# A minibinder on the helix and strands of a clostridial pyruvate kinase

The binder covers a surface in two parts: a helix with exposed hydrophobic side chains among basic ones, and neighboring strands that mix charged and nonpolar groups. The target is pyruvate kinase from Clostridia, possibly just one domain of it.

Target sequence: MKYTIDRISEIIVICEDENGDMVKVQASALPEGVREGDILTEADGTWTLELEETERRRQRIREKLRGLTE

Starting binder, 76 residues: SMKKIIKKEFLEIIRNYFESGDTEKAKKKIKKFKEKYKNFSEEDKKYADKLVLVFKLAKKGGISDKEYVEKLINKL

The binder's first two helices meet the target's strands, while its third helix and C-terminal end lie against the target's helix. Each step makes a replacement in the incumbent, the best design so far. All structures and outcomes here are computed predictions, with no laboratory measurement behind them.

## The target helix and nearby Glu36

Q: Binder Leu57 rests against Ile61, Lys64 and Leu65 of the target helix. What happens with histidine in place of Leu57?

A: The replacement is predicted to destabilize the complex greatly. Histidine reaches only target Leu65, and binder Lys59 switches its salt bridge from target Asp6 to Glu36. A polar ring probably suits this hydrophobic patch poorly.

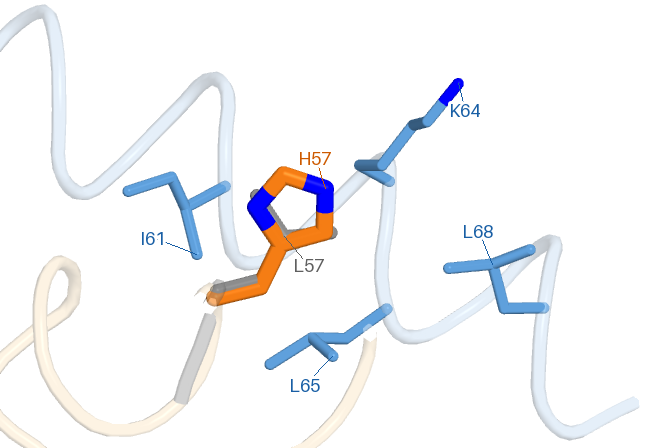
Histidine (orange) in place of binder Leu57 (gray), with target Ile61, Lys64, Leu65 and Leu68 in blue. Throughout, dashed lines are the polar contacts of just the one model drawn; only those that persist from model to model count as bonds in the text.

Q: The binder ends in Leu76, which leans on target Thr69. What does proline in place of Leu76 do?

A: It is predicted to weaken binding. Proline only grazes Thr69, and binder Lys50 stops packing against target Leu68. The rigid ring may disturb the end of the preceding binder helix.

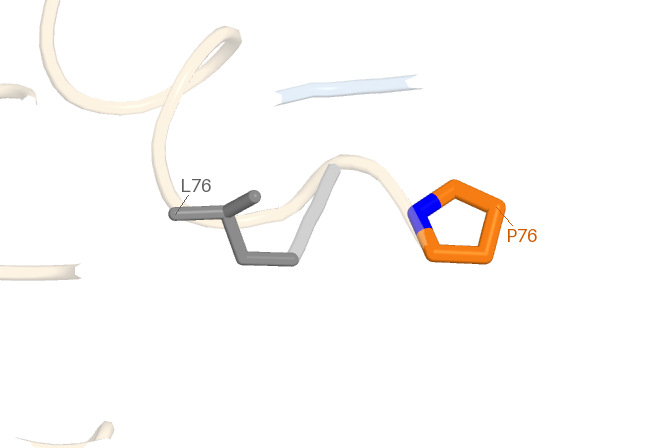
Proline in place of binder Leu76, with the old binder overlaid on the new pose.

Q: The backbone of binder Gly61 hydrogen-bonds to target Arg58. How does valine in place of Gly61 fare?

A: Weaker binding is predicted. Valine contacts target Arg58 and Ile61, and binder Lys60 also reaches Ile61, but the hydrogen bond disappears. A branched side chain may disfavor the backbone geometry that glycine allows.

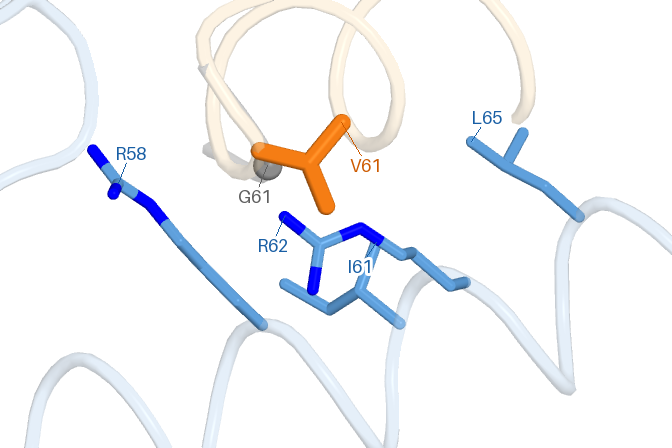
Valine in place of binder Gly61, beside target Arg58, Ile61, Arg62 and Leu65.

Q: Ser64, in a binder loop, hydrogen-bonds to target Glu36. What follows from alanine in place of Ser64?

A: Predicted binding is essentially unchanged, and the incumbent stays. Alanine has no lasting target contact, and binder Lys75 leaves target Thr69. The serine's hydrogen bond appears dispensable.

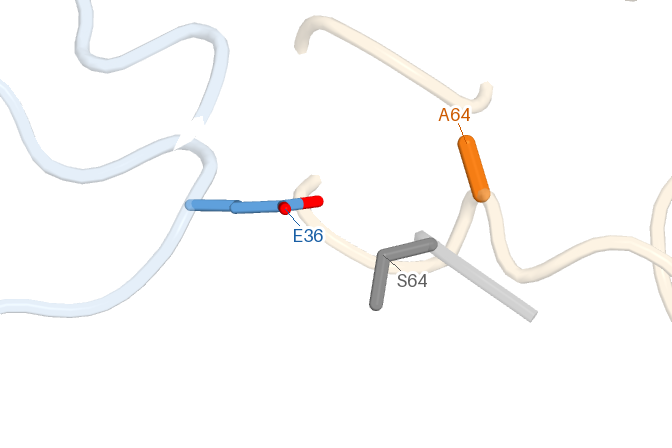
Alanine in place of binder Ser64, near target Glu36.

Q: What about valine in place of Leu57, the binder residue spanning target Ile61, Lys64 and Leu65?

A: This step is predicted to destabilize the complex. Valine retains only Leu65, probably because it is too short to span the patch. Although binder Ala58 gains contact with target Leu65, binder Thr23 loses its hold on target Asp6 and Met22.

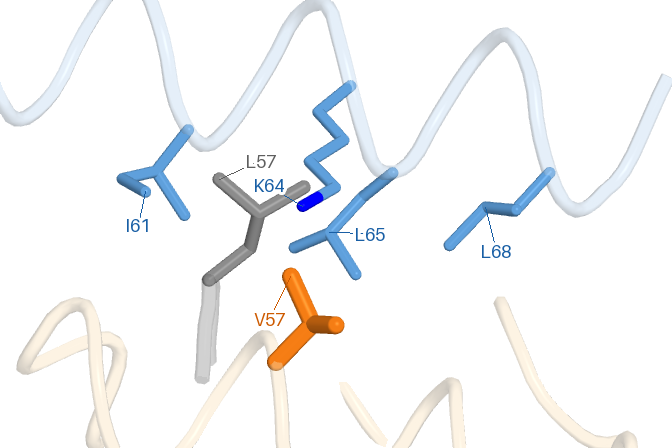
Valine in place of binder Leu57, facing target Ile61, Lys64, Leu65 and Leu68.

Q: Leu72, in the binder's fourth helix, just brushes target Leu65 and Thr69. What comes of lysine in place of Leu72?

A: Binding is predicted to weaken. Lysine packs against target Thr69 and hydrogen-bonds to it, while binder Lys75 loses its contact there. The new bond may not repay the cost of putting a charge where leucine sat.

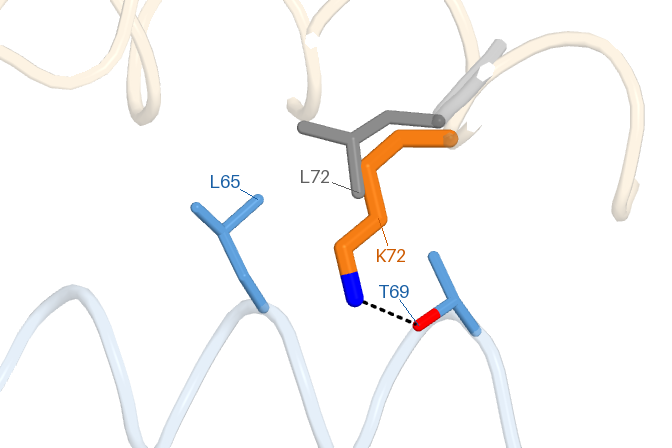
Lysine in place of binder Leu72, with target Leu65 and Thr69.

Q: Leu53, in the binder's third helix, touches target Leu68. How does the complex respond to phenylalanine in place of Leu53?

A: The model predicts a less stable complex. The ring reaches target Lys64 as well as Leu68, but binder Lys50 loses its hydrogen bond and packing with Leu68, and binder Val54 leaves target Leu65. The extra bulk seems to displace its neighbors.

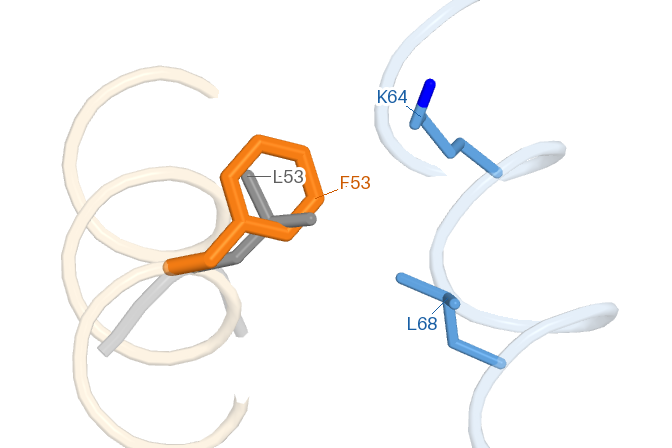
Phenylalanine in place of binder Leu53, beside target Lys64 and Leu68.

Q: Isoleucine is an isomer of leucine. What happens with isoleucine in place of binder Leu57, against target Ile61, Lys64 and Leu65?

A: It is predicted to weaken binding. Isoleucine keeps Lys64 and Leu65 but misses Ile61. Binder Ile63 and Leu72 gain contacts on the target helix, while binder Tyr17 and Thr23 lose some on the strands. Histidine and valine also miss target Ile61, suggesting that leucine's shape matters alongside its hydrophobicity.

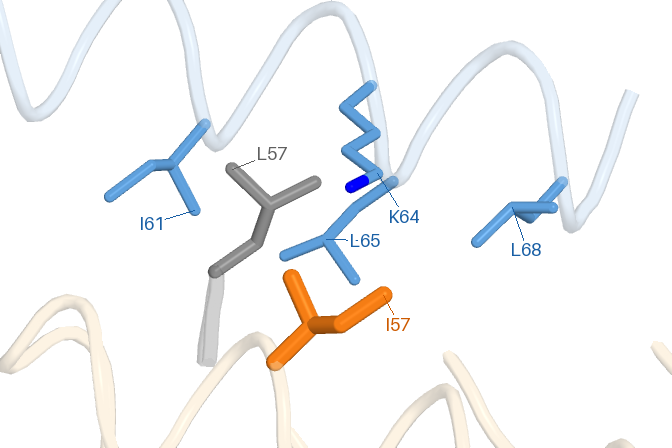
Isoleucine in place of binder Leu57, with target Ile61, Lys64, Leu65 and Leu68.

## The strands, from Glu36 to Met22

Q: How does glutamine in place of Ser64 fare, where the binder's serine hydrogen-bonds to target Glu36?

A: The replacement is predicted to destabilize the complex. Glutamine lies against Glu36 without that bond. Since alanine gives up the bond at no evident cost, the longer side chain is the likelier problem.

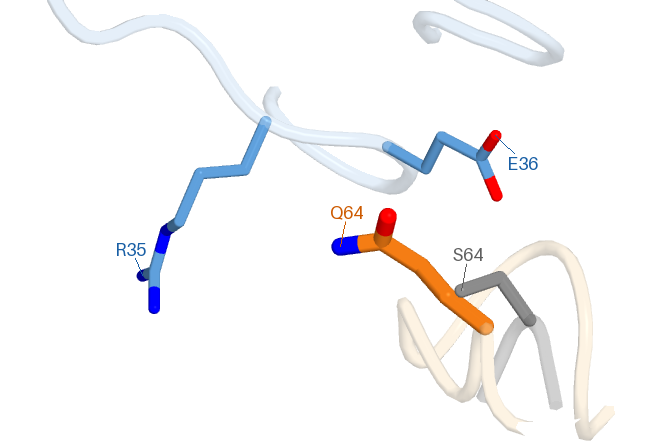
Glutamine in place of binder Ser64, near target Arg35 and Glu36.

Q: Thr23, in the binder's second helix, hydrogen-bonds to target Asp6 and touches target Met22. What does glutamate in place of Thr23 do?

A: Predicted binding weakens. Glutamate sits close to target Glu36, the binder shifts, and contacts with target Arg7, Gly20 and Met22 are lost, along with this position's bond to Asp6. Repulsion from an acidic part of the target is a plausible cause.

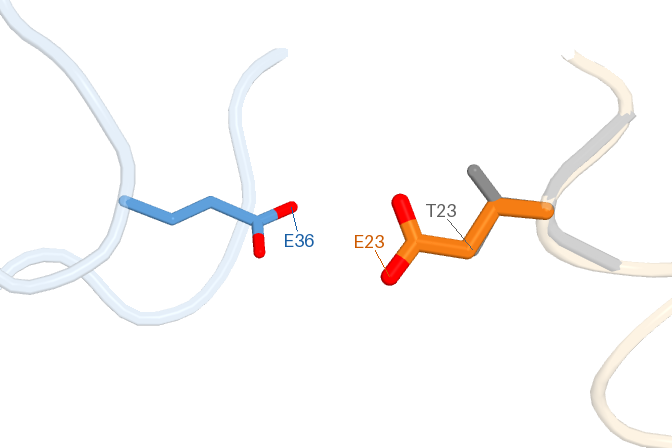
Glutamate in place of binder Thr23, near target Glu36, with the old binder overlaid on the new pose.

Q: Next door, binder Glu24 rests on target Met22. What follows from phenylalanine in place of Glu24?

A: This step is predicted to strengthen binding, and the design carrying Phe24 becomes the incumbent. The ring covers target Ile14, Met22 and Lys24. The backbone of binder Gly21 gains a hydrogen bond to target Arg7, and binder Lys59 forms a salt bridge with target Glu36. An aromatic ring probably buries this largely nonpolar patch better than a carboxylate can.

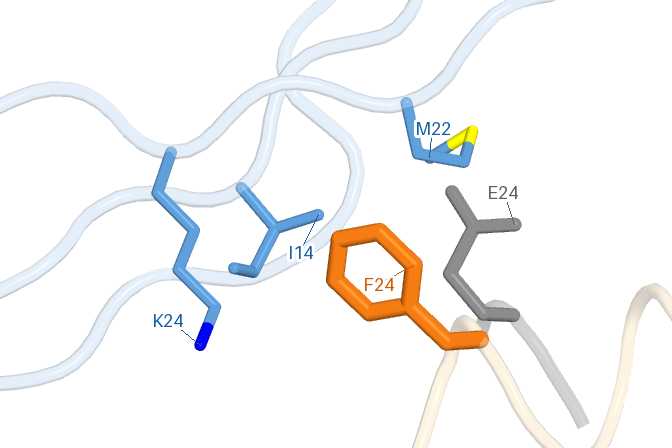
Phenylalanine in place of binder Glu24, against target Ile14, Met22 and Lys24.

## Around target Leu65, Thr69 and Glu36

Q: Ala58, in the binder's third helix, makes only glancing contact with target Leu65. What about glutamine in place of Ala58?

A: Relative to the new incumbent, it is predicted to destabilize the complex. Glutamine packs against Leu65, and binder Leu72 against target Thr69. Holding a polar amide beside a leucine may cost more than the added contact returns.

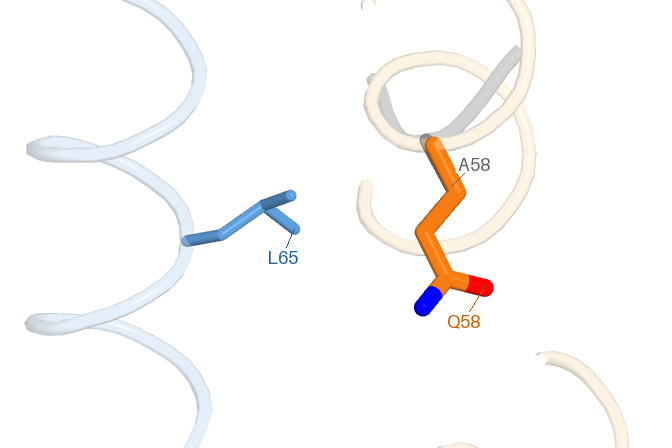
Glutamine in place of binder Ala58, beside target Leu65.

Q: In this incumbent, binder Ser64 simply rests against target Glu36. What comes of aspartate in place of Ser64?

A: Binding is predicted to weaken. Aspartate brings its negative charge close to that of Glu36, so repulsion is likely. Together with alanine and glutamine, it suggests a preference for small, uncharged residues here.

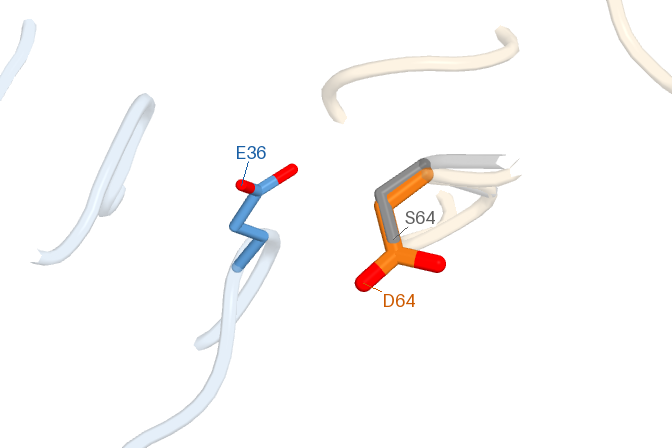
Aspartate in place of binder Ser64, near target Glu36.

Q: Lys75, in the binder's fourth helix, lies against target Thr69. How does tyrosine in place of Lys75 fare?

A: It is predicted to weaken binding sharply. Tyrosine still touches Thr69, while binder Gly21 loses its hydrogen bond to target Arg7. The local contacts do not explain so large an effect.

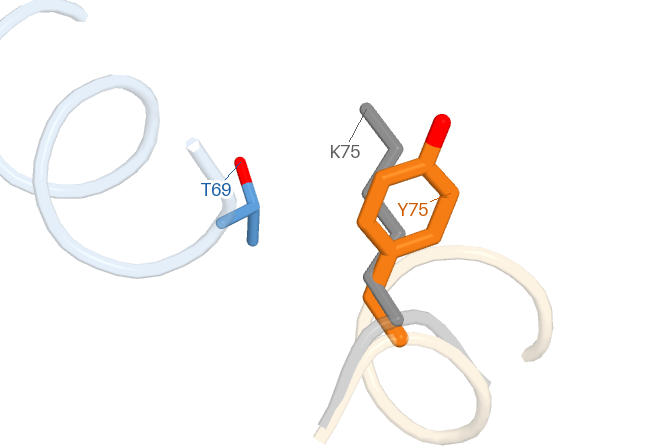
Tyrosine in place of binder Lys75, with target Thr69.

Q: What happens with glycine in place of binder Ala58, which only skims target Leu65?

A: A less stable complex is predicted. Glycine skims Leu65 too, so the contacts offer no explanation. Its flexibility may loosen the binder helix, whereas alanine favors a helix without adding polar bulk.

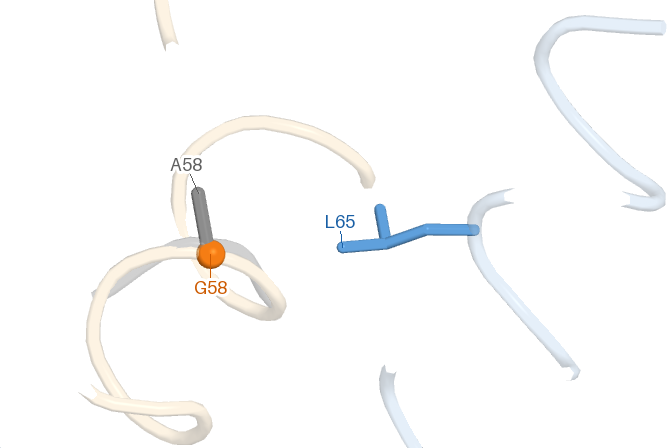
Glycine in place of binder Ala58, beside target Leu65.

Q: What does valine in place of Leu76 do, where the binder's tail meets target Thr69?

A: Predicted stability stays about level, and the incumbent is retained. Valine only brushes target Leu68 and Thr69. Close packing here seems unnecessary, which suggests that proline's penalty comes from its backbone constraints.

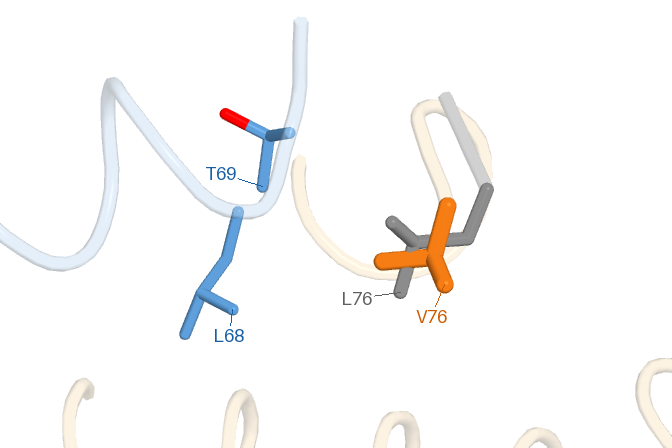
Valine in place of binder Leu76, near target Leu68 and Thr69.

## The strands around Gly20 and Asp6

Q: Lys27, in the binder's second helix, hydrogen-bonds to the backbone of target Gly20 and touches target Met22. What follows from glutamine in place of Lys27?

A: Binding is predicted to remain much the same, so the incumbent keeps lysine. Glutamine preserves the bond to Gly20 but leaves Met22. Donating that hydrogen bond may matter more than carrying a charge.

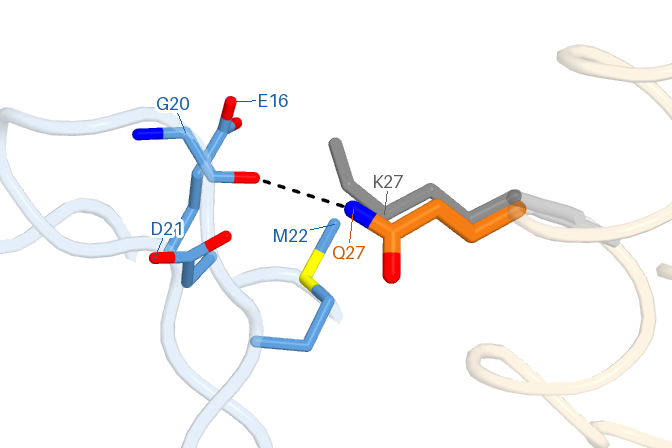
Glutamine in place of binder Lys27, with target Glu16, Gly20, Asp21 and Met22.

Q: Binder Thr23 now hydrogen-bonds to target Asp6 and packs against target Asp6 and Ile14. How does serine in place of Thr23 fare?

A: The replacement is predicted to stabilize the complex, and Ser23 joins the incumbent. Serine keeps the bond to Asp6 and touches target Met22. Binder Phe24 extends to target Val23, and binder Lys60 contacts target Arg57. Dropping a methyl group while keeping the hydroxyl may let the neighboring ring settle more fully.

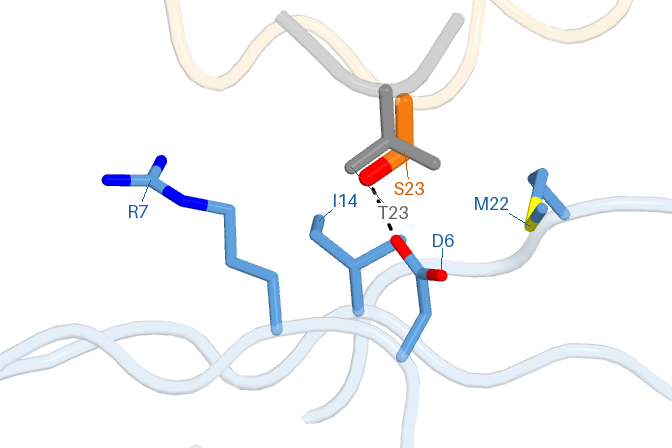
Serine in place of binder Thr23, among target Asp6, Arg7, Ile14 and Met22.

## The whole interface

The best design carries serine in place of Thr23 and phenylalanine in place of Glu24. Together they are predicted to strengthen binding greatly over the start, and the interface is modelled with confidence.

Final binder: SMKKIIKKEFLEIIRNYFESGDSFKAKKKIKKFKEKYKNFSEEDKKYADKLVLVFKLAKKGGISDKEYVEKLINKL

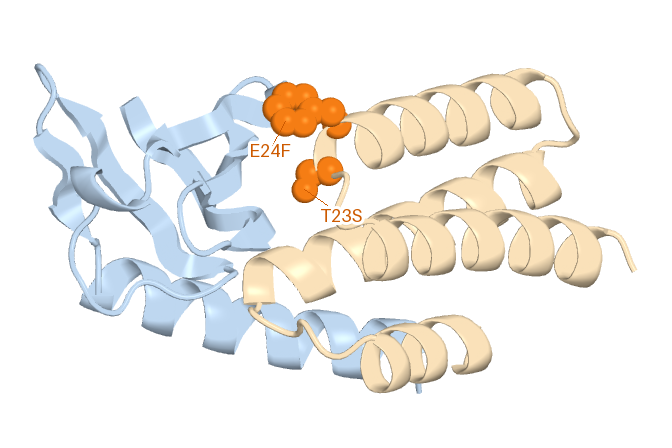
The final complex, with the target pale blue, the binder pale orange, and the changed side chains, Ser23 and Phe24, as orange spheres.

On the strands, the predictions favor a small hydroxyl side chain at binder position 23 for target Asp6, and an aromatic ring at position 24 over target Ile14, Met22, Val23 and Lys24. Binder position 27 accepts lysine or glutamine as a donor to target Gly20. Binder Tyr17, Gly21 and Lys59 add polar contacts, though no step tests them directly.

On the target helix, the predictions favor leucine at binder position 57, spanning target Ile61, Lys64 and Leu65, with binder Leu53 against target Leu68. They also favor keeping binder Ala58, Gly61, Leu72 and especially Lys75 over the alternatives tried. Serine or alanine serves at binder position 64, and leucine or valine at 76.

The predictions disfavor acidic residues at binder positions 23 and 64, near target Glu36, and polar replacements facing target Leu65. They also argue against extra bulk at binder positions 53, 61 and 64, glycine at 58 and proline at 76.